User: What chemical problem does this site pose for a nanobody? The target is a LuxR C-terminal-related transcriptional regulator from Coriobacteriia, possibly just one domain of it.

Target sequence: MPVKSSATNHVPEAAEGPAPGAAPSVDDAAIDPEAHLADFAGRFSLTPRETEVLAAATADERPLKHVAADMGISLRVLQRHLTSLYQKTGTQSRVGLTKLFWE

Starting nanobody: QVQLQESGGGLVQAGGSLRLSCAASGSDGLSLSMGWYRQAPGKQRELLASISIGGRIRYADSVKDRFTISRDNAKNTVYLQINSLKPEDTAVYYCNSRRLGRSGVLESYWGQGTQVTVSS

Predicted structure:
């Protein structure tokens, strides 16, 4: 039973950036944020929950208490996931993790 | 496995507003983003707005001042508030979810679409 079409629907043609022929955004025209997150998660063998924490903790500079609240978890649970992220990525802080994610 | 259900479309007078909803059901994979697209007859499908799992939001320049995307994580639902509607906004509006499956493959899922018709 061939299940081949899912990959072709994965890449909406211009959906993640300016249409071809439009002036591209200088800062993000070549970047696919979902693919970047997926690749990083694969590179460090992140669980789905660790992937979610990574995305939330590196999205901006909200205090971690607010990040946890927005995710519907306690700060203690968030910090446990961050500790796992630090161990898996070889980083030691949210700042270090963020720098690695965006390098 | 994953189904996206759009609602909130309909017929509205120019200058009016609608709130579109997209509820995701099923547990296959991790949704890395959800977004809204539209396709008018004879035109290519275009991205309007997306919101990432981490909370980052992107808008197409053409709708940035009139459309607002938001999300309710508890309900796995994303919304598109569409204001100051014009006849040229008439289109089928589609929800999209980009998801990371258990095998690590990034996939896109689409809803069935909801029609928005703006009368003058």
């Amino acid at each position: 039973m061939p299940v081949k079409s899912s990959a072709t629907n994965h890449v909406p043609e211009a959906a993640e950036g300016p249409a071809p022929g439009a002036a591209p955004s200088v800062d993000d025209a070549a970047i696919d944020p979902e693919a970047h997150l997926a690749d990083f998660a694969g590179r460090f063998s992140l669980t789905p929950r660790e992937t979610e924490v990574l995305a939330a903790a590196t999205a901006d500079e909200r205090p971690l208490k607010h990040v946890a609240a927005d995710m519907g978890i306690s700060l203690r649970v968030l910090q446990r996931h961050l500790t796992s992220l630090y161990q898996k990525t070889g980083t030691q802080s949210r700042v270090g993790l963020t720098k690695l994610f965006w390098e | 496995q994953v189904q996206l259900q759009e609602s909130g479309g309909g017929l509205v007078q120019a200058g009016g507003s609608l709130r579109l909803s997209c509820a995701a059901s099923g547990s296959d994979g991790l949704s890395l983003s959800m977004g809204w697209y539209r396709q008018a007859p004879g035109k290519q499908r275009e991205l309007l707005a997306s919101i990432s799992i981490g909370g980052r939001i992107r808008y197409a320049d053409s709708v940035k001042d009139r459309f607002t995307i938001s999300r309710d994580n508890a309900k796995n639902t994303v919304y598109l508030q569409i204001n100051s509607l014009k006849p040229e906004d008439t289109a089928v509006y589609y929800c999209n979810s980009r998801r990371l499956g258990r095998s690590g493959v990034l996939e896109s899922y689409w809803g069935q679409g909801t029609q928005v018709t703006v009368s003058s």

Expert: The binder has to cover alanine-rich helices, which offer little side-chain surface to grip, while accommodating the acidic residues among them. All structures and binding effects here are computed predictions, not measurements. Numbering runs sequentially along each chain, without an antibody scheme.

At the start, binder L30, L32, L100 and L106 supply nonpolar contact, and binder I53 and R56 rest on a target helix. Binder S33 and R98 both make polar interactions with target E34.

User: What does S108R do to the starting binder?

Expert: S108, in CDR3, only grazes target H10. With arginine there, the design scores far below the start, which remains the working design. No reliable pose emerges. The long, charged side chain may fit poorly beside the target's N-terminal loop, but that is an inference.

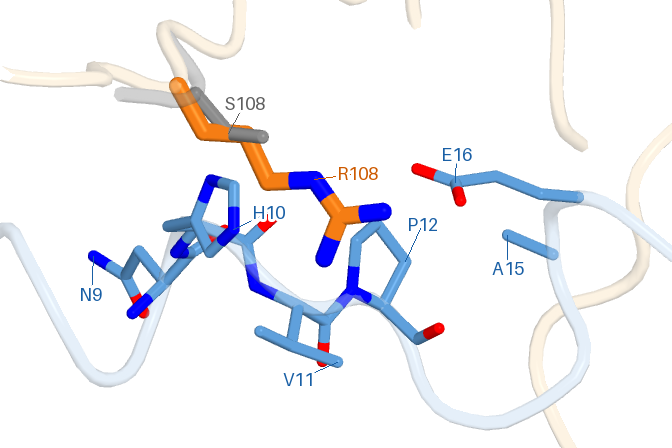
S108R is overlaid on the earlier pose, with the old side chain gray, the new one orange and target residues, including H10, V11 and P12, blue. Throughout, dashed lines are the polar contacts of just the one model drawn; only those that persist from model to model count as bonds in the text.

User: What about G104Y?

Expert: G104, also in CDR3, has no consistent contact with the target. The change is computed to be favorable and enters the working design. The pose shifts, and the tyrosine lies against target A41, G42 and S45 while hydrogen-bonding to the backbone of target L46. These small residues probably leave room for a flat ring to approach the main chain.

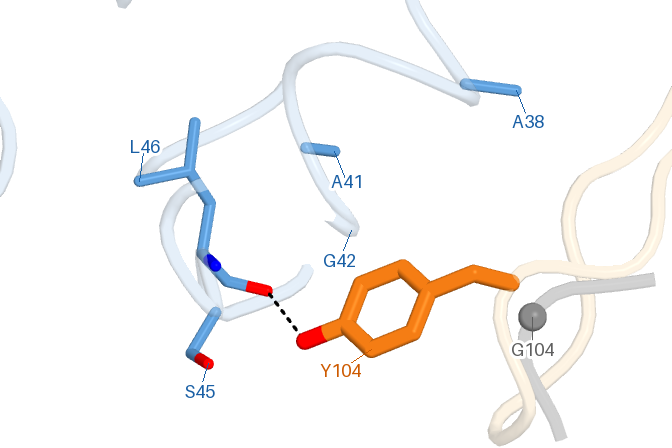
G104Y is shown with target A38, A41, G42, S45 and L46.

User: How does S33R fare?

Expert: S33, in CDR1, sits against target E34 and forms a hydrogen bond with it. This design underperforms badly in silico and is dropped. Arginine might seem a natural partner for glutamate, but the complex has no dependable pose. A spacing that suits serine may be too tight for it.

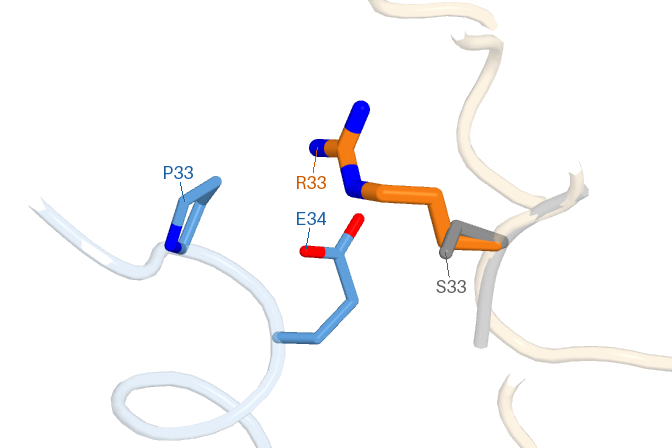
S33R is placed on the earlier pose beside target P33 and E34.

User: And S33H at the same position?

Expert: This replaces the same hydrogen-bonding partner of target E34. It too scores far below the working design, with no trustworthy placement, so serine stays. Histidine and arginine can both donate hydrogen bonds, which suggests that their shared problem is size or geometry.

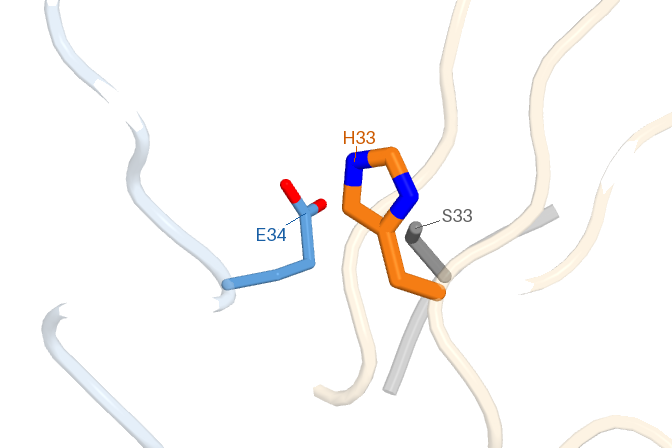
S33H is overlaid on the earlier pose next to target E34.

User: What happens with R56Y?

Expert: R56, in CDR2, leans on target A59. Tyrosine is computed to be strongly unfavorable and is not kept. Its contacts cannot be assigned with confidence, though a rigid ring may be unable to follow the surface as arginine's flexible chain does.

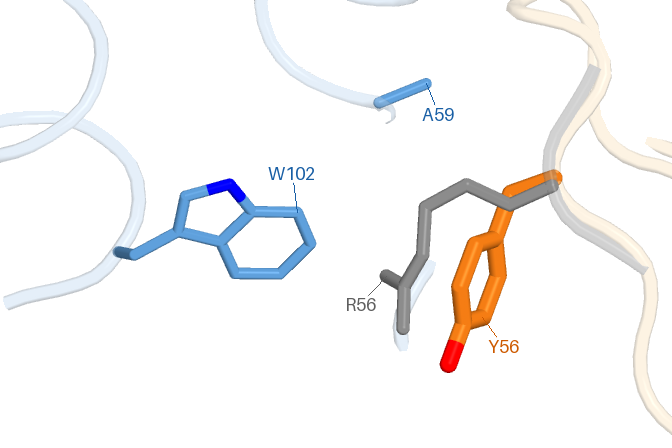
R56Y appears on the earlier pose with target A59 and W102.

User: How does I53F compare?

Expert: I53, in CDR2, rests against target E52. The design scores far below the working design, so isoleucine remains. The predicted arrangement is too uncertain to read. Both side chains are hydrophobic, so the ring's bulk and shape are the likelier difficulty.

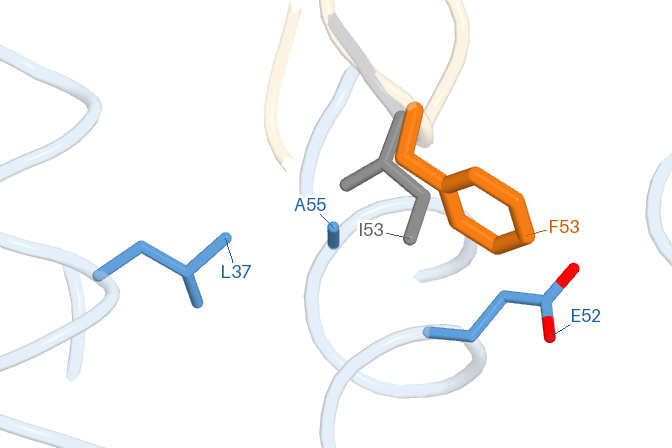
I53F is set on the earlier pose among target L37, E52 and A55.

User: What about G54E?

Expert: G54, in CDR2, brushes target A55, A56, A59 and R62. Glutamate underperforms by a wide margin in silico and is discarded. There is no credible pose, and thus no evidence of pairing with target R62. Fitting a sizable charged group so near the helix is plausibly costly.

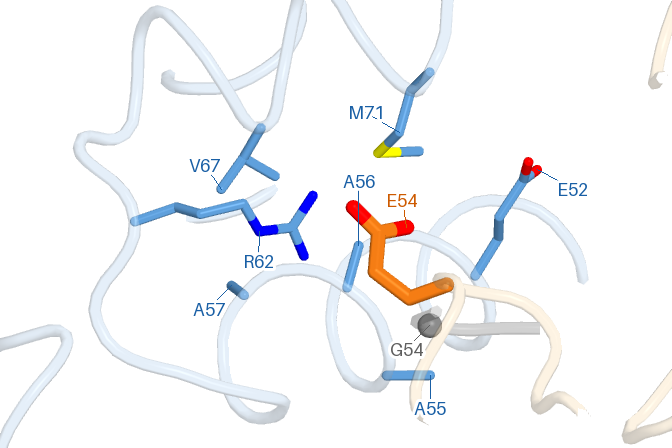
G54E is overlaid on the earlier pose near target E52, A55, A56 and R62.

User: What does R98H do?

Expert: R98, in CDR3, forms salt bridges with target D32 and E34 and also lies against the latter. The change is computed to be highly unfavorable, and arginine stays. The binder is no longer placed reliably. Histidine is shorter and mostly uncharged at neutral pH, so it probably cannot serve both carboxylates.

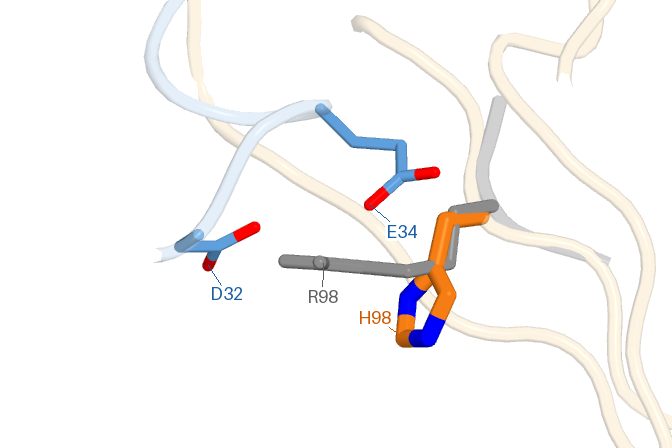
R98H is shown on the earlier pose with target D32 and E34.

User: What if L30K, G54L and R56Q are made together?

Expert: L30, in CDR1, covers target P48 and T51, G54 skims the surface around target A55, and R56 meets target A59. The combination scores far below the working design, and none of it carries forward. No clear pose results. Lost nonpolar contact or crowding could contribute, but no single change can be blamed.

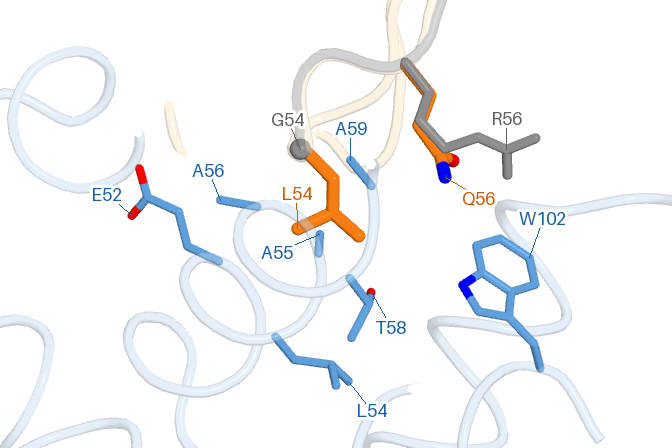
G54L and R56Q are placed on the earlier pose near target E52, A55, A59 and W102.

User: How does L106V fare?

Expert: L106, in CDR3, sits against target E34 and A35. The design scores about level with the working design, which keeps its leucine. In a shifted pose, valine only brushes target E34, A35 and A38, and binder R56 loses its contact with target A59. The shorter side chain seems to reach less well, though without a clear predicted cost here.

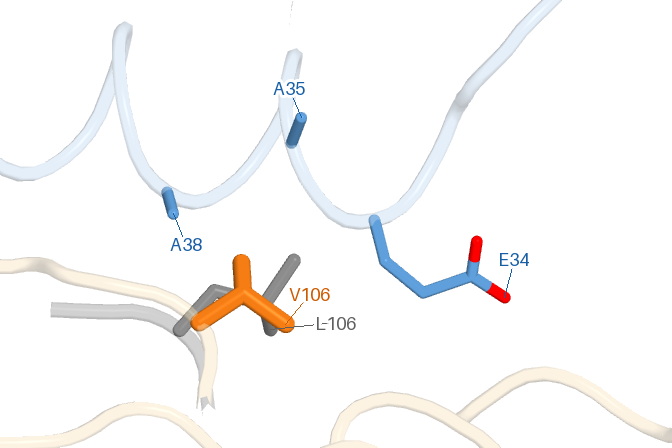
L106V is shown with target E34, A35 and A38, with the old binder laid onto the new pose.

User: And L32R?

Expert: L32, in CDR1, nestles against target E34 and L37. Arginine is computed to be very unfavorable and is not adopted. The pose is unresolved. Despite the nearby glutamate, this position probably needs a nonpolar partner for target L37 and the hydrocarbon part of E34.

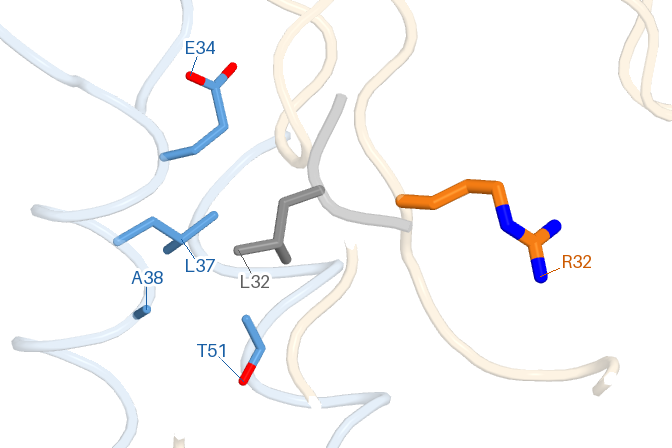
L32R is overlaid on the earlier pose among target E34, L37, A38 and T51.

User: What happens with G29D?

Expert: G29, in CDR1, makes no sustained contact with the target. The design outperforms the working design in silico, so G29D is carried forward alongside G104Y. Aspartate makes no sustained contact either, but the pose moves, and binder L32 gains target A38. Meanwhile, target E34 loses its hydrogen bond to binder S33 and its packing with binder R98, although the salt bridge remains. Replacing glycine may alter the loop's preferred shape, but the contacts do not clearly explain the gain.

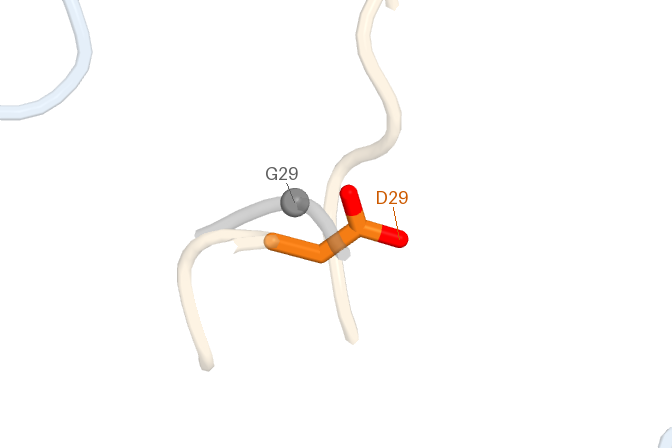
G29D is shown with the old binder laid onto the new pose and no target residue near enough to draw.

User: What about R99Y, L106V and S108D together?

Expert: Within CDR3, R99 has no regular target partner, L106 rests on target E34 and A35, and S108 grazes target H10. This set scores below the working design and is left behind.

The pose shifts, with Y99 still lacking a partner, V106 lightly touching target E34, A35 and A38, and D108 just reaching target K4 and S5. Binder S33 and R98 recover their lost interactions with target E34, but binder L32 loses target L37 and A38, and binder Y104 loses target S45. That lost packing may explain the decline, though it cannot be pinned on one change.

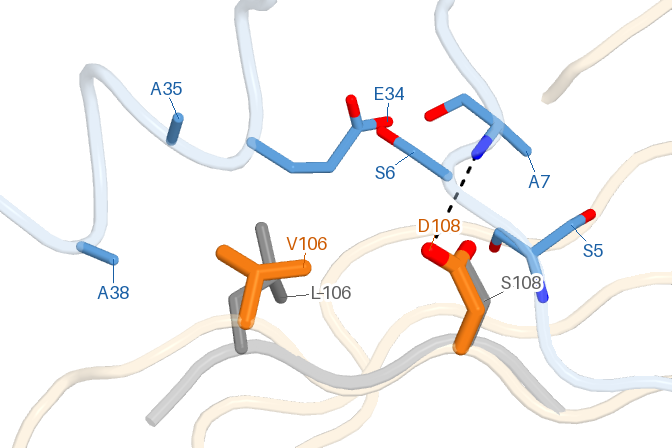
L106V and S108D are shown with target S5, S6, A7, E34, A35 and A38, with the old binder laid onto the new pose.

User: What does S103D do alone?

Expert: S103, in CDR3, has no lasting target contact. The change is computed to be roughly neutral, and the working design stays as it is. The pose shifts, but aspartate finds no partner either, consistent with a side chain facing solvent.

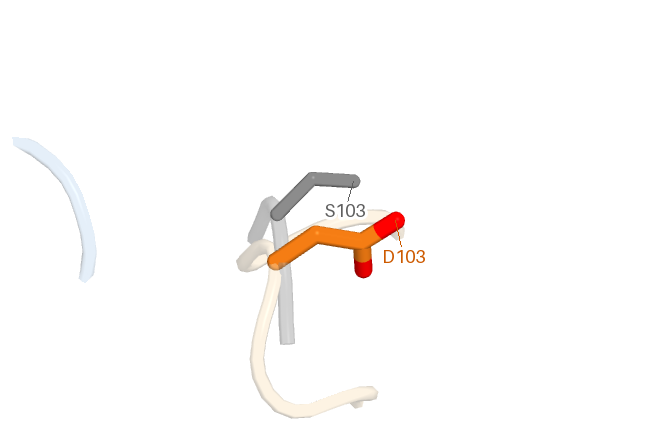
S103D is shown with no target residue close enough to draw.

User: And the combination of G54S, S103D and S108D?

Expert: In the working design, G54 skims target A55, A56 and R62, S103 has no stable contact, and S108 brushes target H10. Together the changes are computed to be favorable, and all three are carried forward.

In the adjusted pose, S54 settles against target A55, while neither aspartate holds a target contact. Binder Y104 extends onto target L46, and the binder's framework residue Y37 meets target P12. Serine may be small enough for a spot where glutamate and leucine appeared only in much poorer designs. S103D was neutral alone, but the individual shares of this gain are unknown.

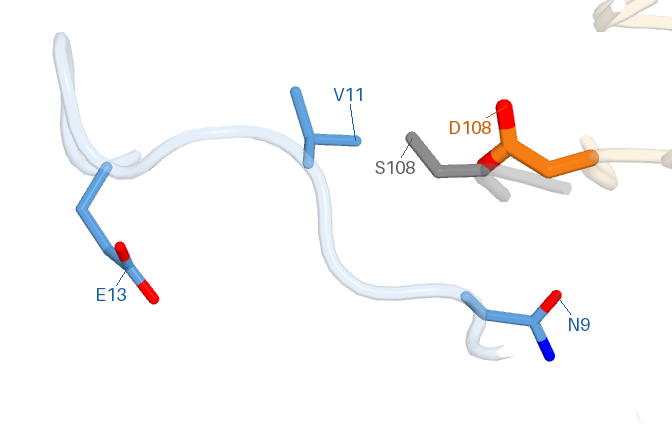
S108D is shown with target N9, V11 and E13.

User: What does L106V do in this background?

Expert: L106 now lies against target E34, A35 and A38. Valine underperforms heavily in silico, so leucine is retained. The pose moves, leaving V106 in only glancing contact with target A38, A41 and G42. Binder L30 loses target P48, and binder L32 loses target L37 and A38.

Valine makes light contact in every design that carries it, yet was tolerated earlier. This arrangement seems to depend more on leucine's reach, so a neutral result need not transfer between backgrounds.

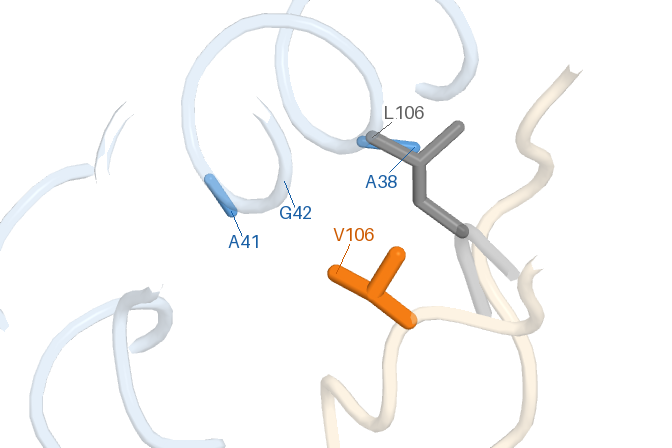
L106V is shown with target A38, A41 and G42, with the old binder laid onto the new pose.

User: Which design comes out best overall, and what does this target want from a binder?

Expert: The best carries G29D, G54S, S103D, G104Y and S108D. It scores far above the start and has a confidently predicted interface.

Its sequence: QVQLQESGGGLVQAGGSLRLSCAASGSDDLSLSMGWYRQAPGKQRELLASISISGRIRYADSVKDRFTISRDNAKNTVYLQINSLKPEDTAVYYCNSRRLGRDYVLEDYWGQGTQVTVSS

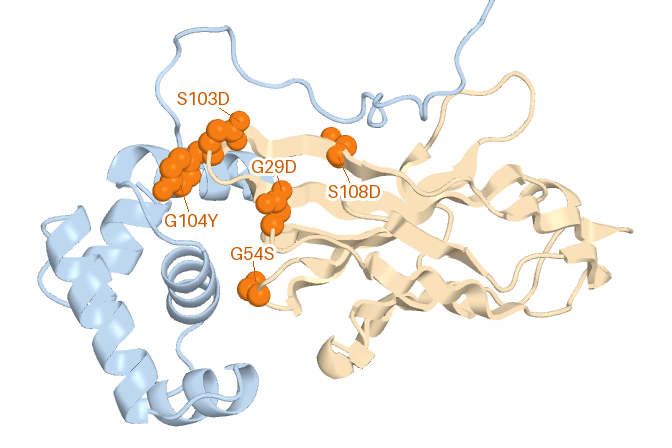
The whole complex is shown with the target pale blue, the binder pale orange and side chains that differ from the start as orange spheres.

The predictions favor aliphatic side chains across the helices: binder L30 on target P48 and T51, binder I53 on target E52, and binder L32, L100 and L106 around target E34 to A38. They favor arginine at binder position 98 to pair with target D32 and E34, and tyrosine at 104 to cover target A41, G42 and S45 and hydrogen-bond to the backbone of L46. The binder's framework also takes part, with Y37 and L47 on target P12, and W110 on target A7 and N9.

Small residues suit binder positions 33 and 54, and arginine is preferred among those tried at 56. Aspartate is accommodated at binder 29, 103 and 108 without steady target contact. The predictions argue against bulk at binder 33 or 54, the aromatic replacements tried at 53, 56 and 98, and shortening L106 in the best design. They also disfavor new arginines at binder 32, 33 or 108, suggesting that even on an acidic surface, positive charge helps only where its shape fits.